# Reading a minibinder's interface with Protein C10

One lysine of the target, Protein C10, stood out in the starting complex: it lay against a tryptophan, a proline and a valine from the third helix of an 86-residue minibinder. Around it stretched a largely helical site, with hydrophobic side chains bordered by charged ones.

Target sequence: MASASTQPAALSAEQAKVVLAEVIQAFSAPENAVRMDEARDNACNDMGKMLQFVLPVATQIQQEVIKAYGFSCDGEGVLKFARLVKSYEAQDPEIASLSGKLKALFLPPMTLPPHGPAAGGSVAAS

Starting binder sequence: SNESESSGGSSSLIKRIIRLIVELFKEVYRYFKKAGPEALTEEALMEAFRREVKKKDISEKIKEKAIDYIDWIIPVLYKLLRRKLQ

Co-folded model of the target and the binder:
Amino acid sequence: MASASTQPAALSAEQAKVVLAEVIQAFSAPENAVRMDEARDNACNDMGKMLQFVLPVATQIQQEVIKAYGFSCDGEGVLKFARLVKSYEAQDPEIASLSGKLKALFLPPMTLPPHGPAAGGSVAAS
Amino acid sequence: SNESESSGGSSSLIKRIIRLIVELFKEVYRYFKKAGPEALTEEALMEAFRREVKKKDISEKIKEKAIDYIDWIIPVLYKLLRRKLQ
């Protein structure tokens, strides 16, 4: 049964939270962490290269997860998911928080030293 | 390319949009570098990207989708640009 009608992306707020959490979790999978690290290394702290190399990988990871929830596995699915999440953000602080956490994973902080993975919490984070 | 049926795994629309964003990011960066970091807000950044997209000689359908994607990642673009300007 190819090209059966895919359910529209009409998720409830509770379902959107589940999907957002699963996308966030996917970035922790070892193979995806490696993909993101390689993209970041190729970018060499250059802003344009960060967008060019990192955004496609992050979007692919997102696309992989959301297709299990009825979103098409192309750019339209990603855009529909984005619109759905945005429609809930104003009224649901948990969705806004999850959306922010997800987007922070797209492009990790560039101010951290390459050698100090845990050092960021010692001086300024009192 | 011979991958006509690979549209199921294809993100060619998103890749095209990201390539456009990378191109436009240079113009947007120059604008805010000249204007100063106090001019930078998410709304101002979104408006700058919207303006630059509308200048491009591409289909209106692609412009609309690019604007939607930019709106989705605007907080990411904002954080990147704000850090680069500081």

Nothing was measured in a lab; every structure and outcome here was computed. Each design was made from the best one so far, called the parent, and compared with it.

## The contact faces of helices 1 and 3

Checked in silico, I14H/K84Y looked like a downgrade and was dropped. In helix 1, His14 touched target Thr59 and Gly75, as isoleucine had. At the end of helix 3, Tyr84 kept lysine's contact with target Met47, reached Asp46 and hydrogen-bonded to the Asn45 backbone. Packing was lost elsewhere, however, including that of binder Leu13 on target Gly75. A polar histidine may have suited its spot poorly, though either change could have been responsible.

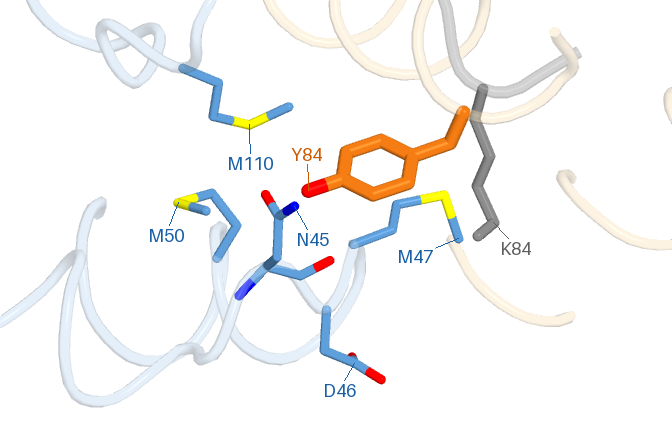
K84Y beside target Asn45, Asp46 and Met47, with the old side chain gray, the new one orange and target residues blue. Here and below, any dashes link polar atoms that lie close in one sampled model; only those that persist from model to model count as bonds in the text.

Following I73T/L80F, the binder was predicted to bind about as strongly as before, so the parent stayed. In helix 3, the smaller Thr73 kept target Phe106 but lost Leu55. Phe80 held leucine's contacts with target Met47, Leu51 and Leu107 and added Met50. This hydrophobic patch apparently had room for a ring, and gains and losses may have cancelled.

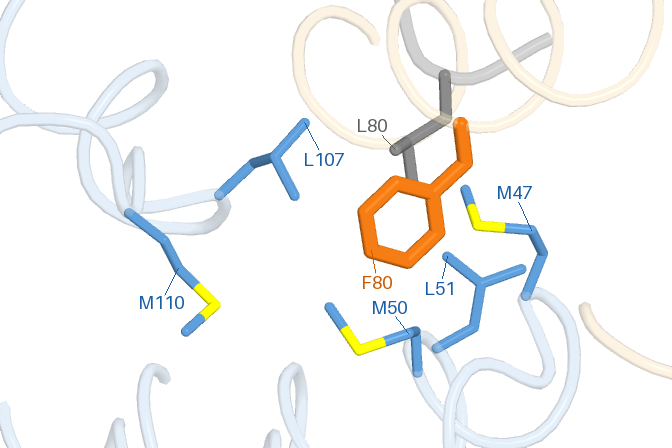
L80F among target Met47, Met50, Leu51 and Leu107.

Had L13A/D68W gone ahead, predicted binding would have fallen below the parent's. Shortening Leu13 in helix 1 removed its contact with target Gly75. In helix 3, Trp68 spread over target Ala82, Arg83 and Lys86 but gave up aspartate's salt bridge to that arginine. The broad ring apparently could not make up for what was lost.

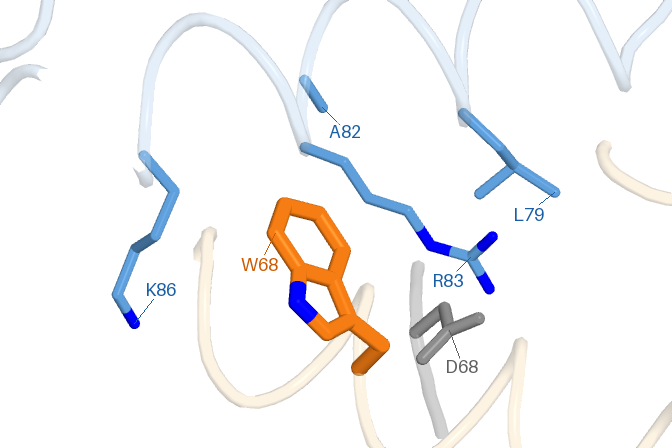
D68W near target Ala82, Arg83 and Lys86.

With Y69W/D71N, the binder was expected to bind less avidly, and the parent was kept. In helix 3, Trp69 rested on target Thr59, Val78 and Leu79 but lacked tyrosine's hydrogen bond to Thr59. Neutral Asn71 could not reproduce aspartate's salt bridge to target Lys86. Both changes looked conservative, yet each removed a specific polar interaction.

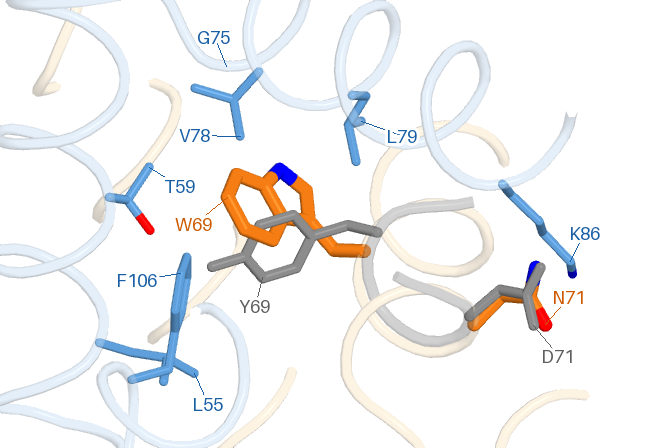
Y69W/D71N with target Thr59, Val78, Leu79 and Lys86.

## The loop before helix 1 and the neighbouring helices

S10V/K26R/V53L versus the parent: stronger in the prediction, so this design became the parent. In the loop, Ser10 had only grazed target Cys73 and Asp74. Val10 instead settled against target Pro56 and Thr59 and made a backbone hydrogen bond to Gln60, while binder Ser11 gained a hydrogen bond to the target Asp74 backbone. Binder positions 26 (helix 1) and 53 (helix 2) had no lasting target contact before or after. A small hydrophobic anchor for the loop was thus the likeliest explanation, although it was never tested alone.

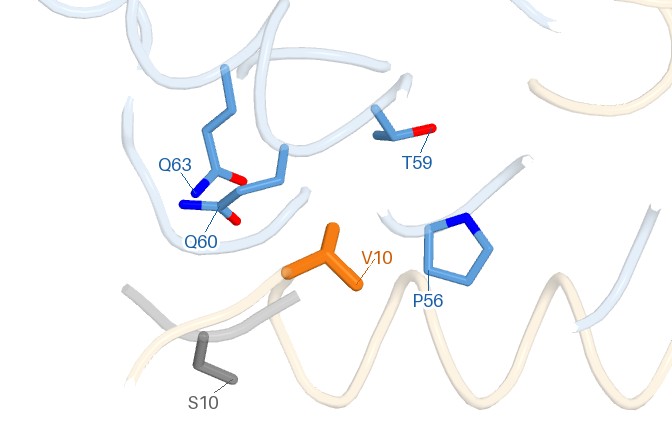
S10V near target Pro56, Thr59 and Gln60, with the old binder laid onto the new pose.

Evaluated computationally, I18A/D68E looked like a step down and was set aside. Ile18 in helix 1 had covered target Leu55 and Pro56, whereas alanine reached only the proline. In helix 3, Glu68 preserved the salt bridge to target Arg83 but no longer packed against it. With the charge retained, thinner packing and a loosened binder loop were plausible causes.

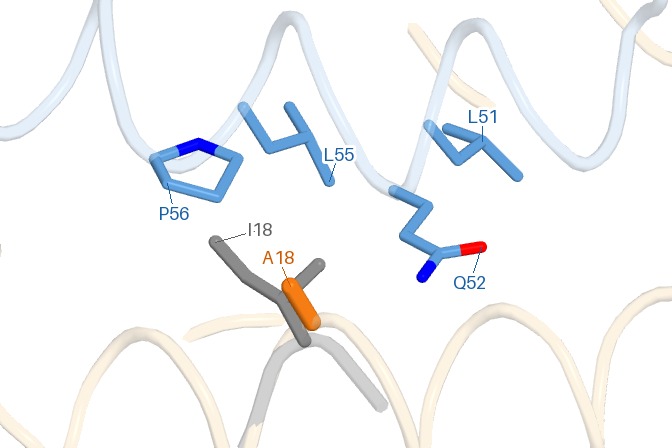
I18A beside target Leu55 and Pro56.

Following G9A/R19K/K65T, modelled binding was far weaker, and the parent stood. Lys65 in helix 3 had formed a salt bridge with target Glu76 and lain along Leu79; the short, neutral threonine hardly reached the leucine. Loop position 9 remained at the margin, and position 19 in helix 1 stayed out of contact. The whole binder shifted, and its Val10 left target Pro56 and Thr59. Losing the lysine's charge and reach probably mattered most.

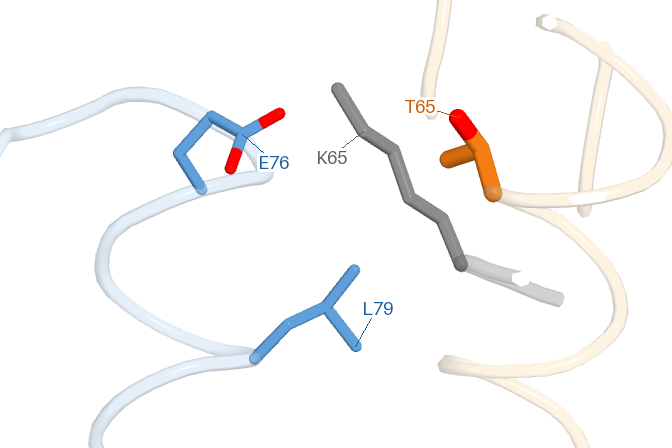
K65T with target Glu76 and Leu79.

## Along helix 3, facing target Leu51, Lys86 and Met47

Once I21V/L77V was applied, the parent was outperformed in the prediction, and both changes were carried forward. Ile21 in helix 1 had brushed target Leu51, and valine withdrew from it. In helix 3, Val77 only skimmed that same residue, against which leucine had packed. Meanwhile, binder Phe25 and Tyr29 gained contact with target Met47. The changed residues' own contacts did not explain the gain, but smaller side chains may have let the helices settle differently.

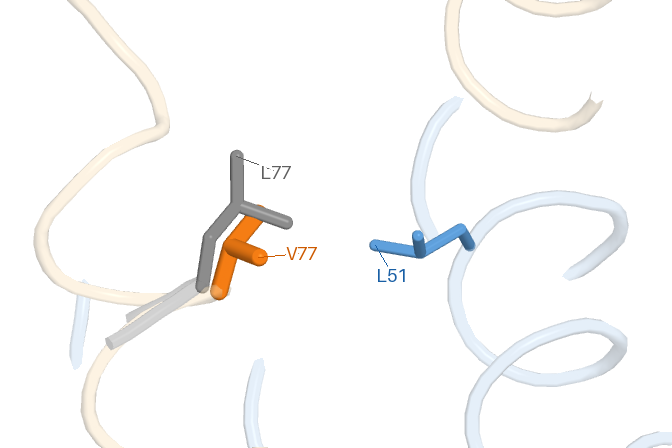
L77V beside target Leu51.

With Y69H/D71Y, the binder was predicted to bind far less avidly, and the design was discarded. In helix 3, His69 kept target Leu79 but lost the hydrogen bond to Thr59, perhaps because histidine is shorter than tyrosine. Tyr71 forfeited the salt bridge to target Lys86, and binder Trp72 lost its backbone hydrogen bond to target Lys103. Again, these positions seemed to need particular polar groups.

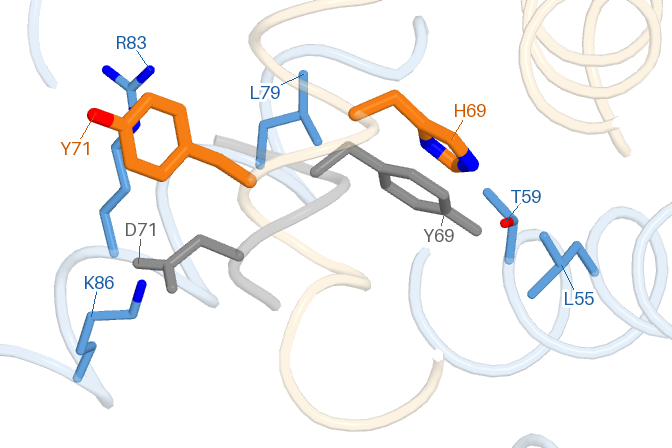
Y69H/D71Y with target Thr59, Leu79 and Lys86.

R83Y/K84R against the parent: stronger computed binding, making this the new parent. At the end of helix 3, the binder's Arg83 had made only glancing contacts, whereas Tyr83 lay against target Met110. Arg84 stayed on target Met47, as lysine had, and binder Val77 closed onto target Leu51. Aromatic rings pair well with methionine, which suggested a role for the tyrosine, though the two changes were not separated.

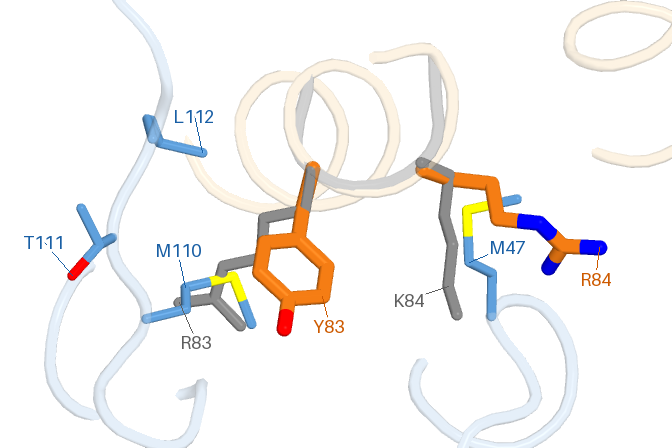
R83Y/K84R near target Met47 and Met110, with the old binder laid onto the new pose.

Checked in silico, D71P/Y83F appeared to be a downgrade and was not kept. Pro71 abolished the salt bridge to target Lys86 and may have distorted helix 3, since proline lacks a backbone NH. Consistent with that, binder Trp72 lost its hydrogen bond to target Lys103. Phe83, lacking tyrosine's hydroxyl, moved from target Met110 to Leu112; its share of the decline was unclear.

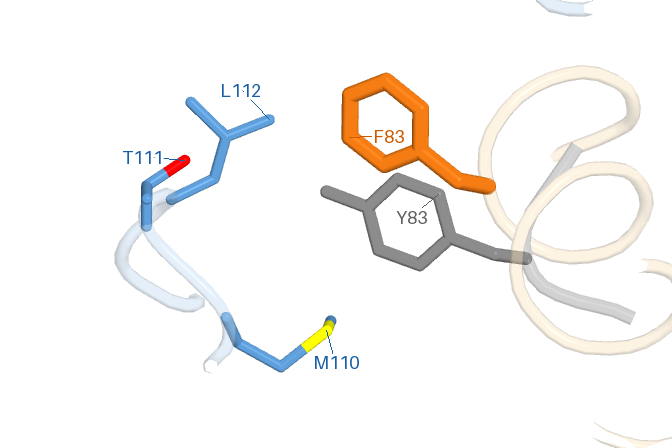
Y83F near target Met110, Thr111 and Leu112.

## The margins of the interface

Following G9S/E64R, predicted binding was about as strong as before, and the parent remained. Loop residue Ser9 only brushed target Gln60, much as glycine had. Position 64 in helix 3 had no stable target contact with either charge, which probably explained why the reversal was tolerated.

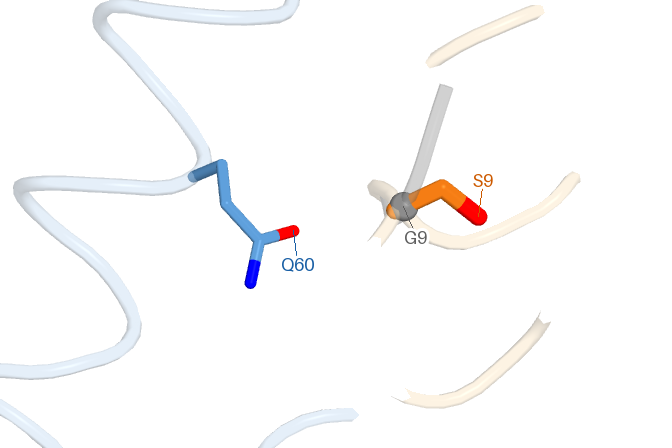
G9S beside target Gln60.

Had P75A/R82A been adopted, it would have roughly matched the parent as a modelled binder. In helix 3, Ala75 gave up proline's contact with target Lys103, and Ala82 lost arginine's faint touch on target Pro113. Neither contact seemed essential, although alanine's preference for helices might have offset a cost.

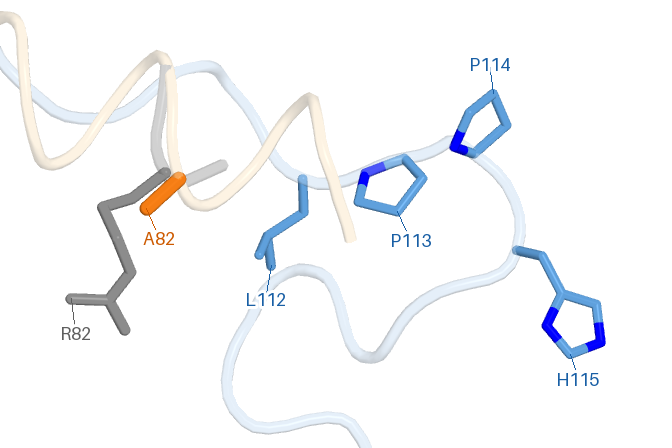
R82A near target Leu112, Pro113 and Pro114.

With I17T/L81R/R82M, the binder was expected to bind much less avidly, so the parent was retained. In helix 3, Leu81 had rested on target Met47, which the charged Arg81 scarcely touched. Met82, and Thr17 in helix 1, lost only marginal contacts with target Pro113 and Leu79, respectively. The binder shifted, pulling its Ile14 off target Thr59. As position 82 had tolerated alanine, likelier causes were the charge beside a hydrophobic patch or a helix 1 destabilized by threonine.

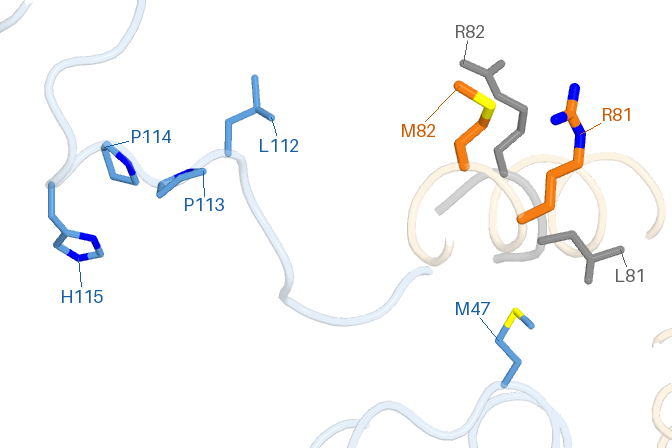
L81R/R82M with target Met47, Leu112 and Pro113.

## Around the target's Asp74–Gly75 loop and across to helix 3

L13S/Q86E versus the parent: weaker predicted binding, and neither change was kept. Leu13 in helix 1 had covered target Gly75 and Glu76, but serine held neither, and binder Ser11 lost its hydrogen bond to target Asp74. At the binder's tail, Glu86 gained only a fleeting contact with target Pro113. Glycine leaves its backbone exposed, and leucine plausibly made a better cover for it than a small polar group.

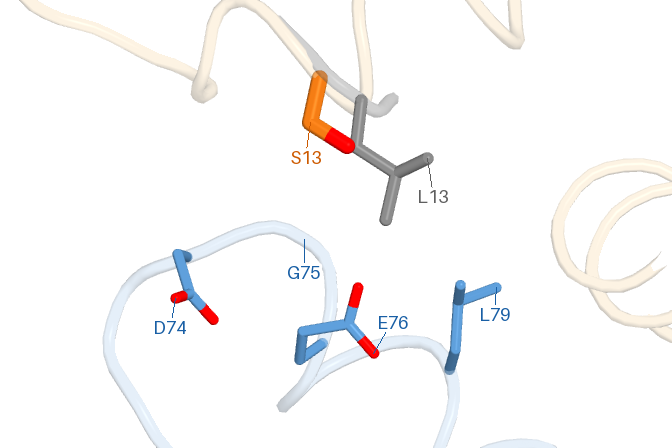
L13S beside target Asp74, Gly75 and Glu76.

On computational inspection, S11Y/V76I looked like a poorer binder and was dropped. Loop residue Ser11 had hydrogen-bonded to the backbone of target Asp74 and Gly75. Tyr11 lost those bonds, and its neighbour Val10 came away from target Pro56, Thr59 and Gln60. In helix 3, Ile76 kept valine's contacts with target Lys103, Phe106 and Leu107, so bulk in the loop was the more likely problem.

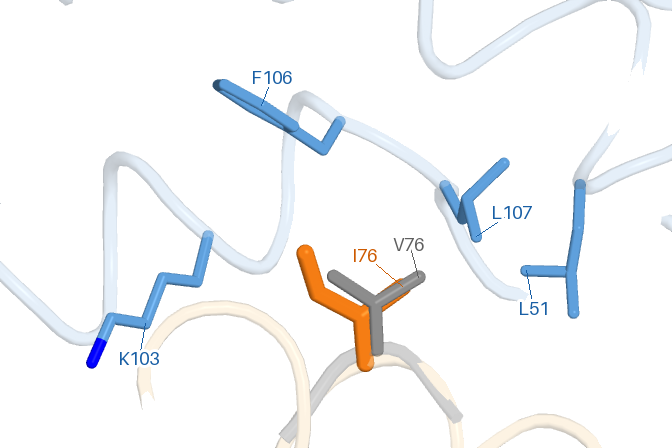
V76I among target Lys103, Phe106 and Leu107.

Following L13W/D71S, the binder was computed to bind more weakly, leaving the parent in place. In helix 1, Trp13 added target Leu79 to leucine's contacts, but the adjacent loop lost its packing on target Pro56 and its hydrogen bond to Asp74. In helix 3, Ser71 replaced the salt bridge to target Lys86 with a hydrogen bond. Crowding by the ring, the missing charge or both may have been responsible.

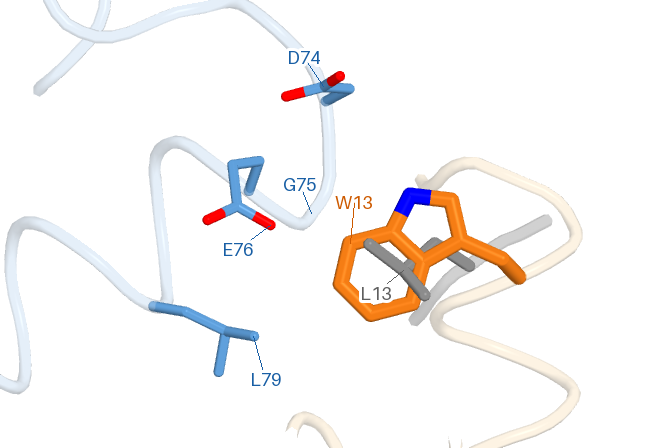
L13W near target Gly75, Glu76 and Leu79.

Had S11A/E42K gone ahead, the parent would have been about matched in predicted binding. In the loop, Ala11 lost serine's hydrogen bonds but stayed against target Asp74 and made a backbone hydrogen bond to Gln63. Position 42 in helix 2 had no persistent target contact either way. Set beside the tyrosine result, this suggested that small size mattered more at position 11 than the hydroxyl.

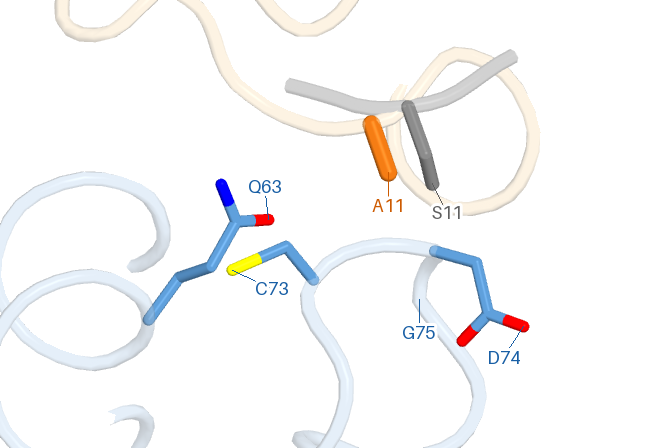
S11A with target Gln63, Asp74 and Gly75.

## The interface as a whole

The best design combined S10V/K26R/V53L, I21V/L77V and R83Y/K84R. It was predicted to bind far better than the starting binder, and its interface was modelled with confidence.

Final binder sequence: SNESESSGGVSSLIKRIIRLVVELFREVYRYFKKAGPEALTEEALMEAFRRELKKKDISEKIKEKAIDYIDWIIPVVYKLLRYRLQ

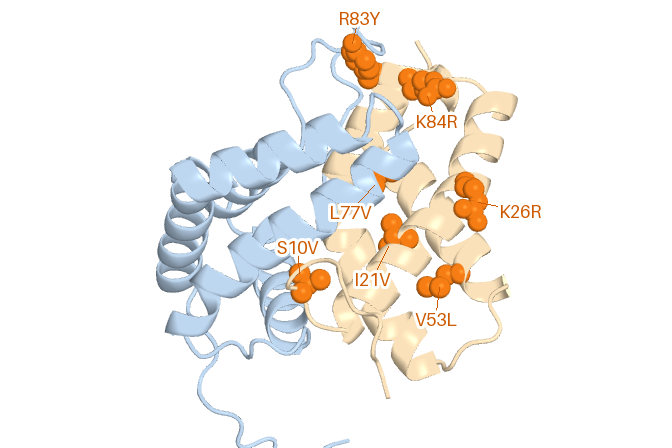
The final complex, with the target pale blue, the binder pale orange and side chains that differ from the start as orange spheres.

Because changes always came in groups, the preferences of individual positions remained inferences. At the loop and helix 1, the predictions favored a compact hydrophobic Val10 against target Pro56 and Thr59, a small residue at 11, and aliphatic Leu13, Ile14 and Ile18.

Along helix 3, they favored matched polar partners: binder Lys65 with target Glu76, binder Asp68 with target Arg83, binder Tyr69 with target Thr59, and binder Asp71 with target Lys86. Binder Trp72, never varied, packed broadly beside target Lys103. Around target Met47, Leu51 and Leu107, the preferred surface was mostly hydrophobic, built from binder Phe25, Tyr29, Val76, Val77, Leu80 and Leu81 and edged by Arg84, with Tyr83 reaching target Met110.

The predictions argued against breaking those polar pairs, shrinking binder residues 13 or 18, putting large rings at 11 or 13, and placing a charge at 81. They favored hydrophobic side chains sized to fit, with the salt bridges left intact.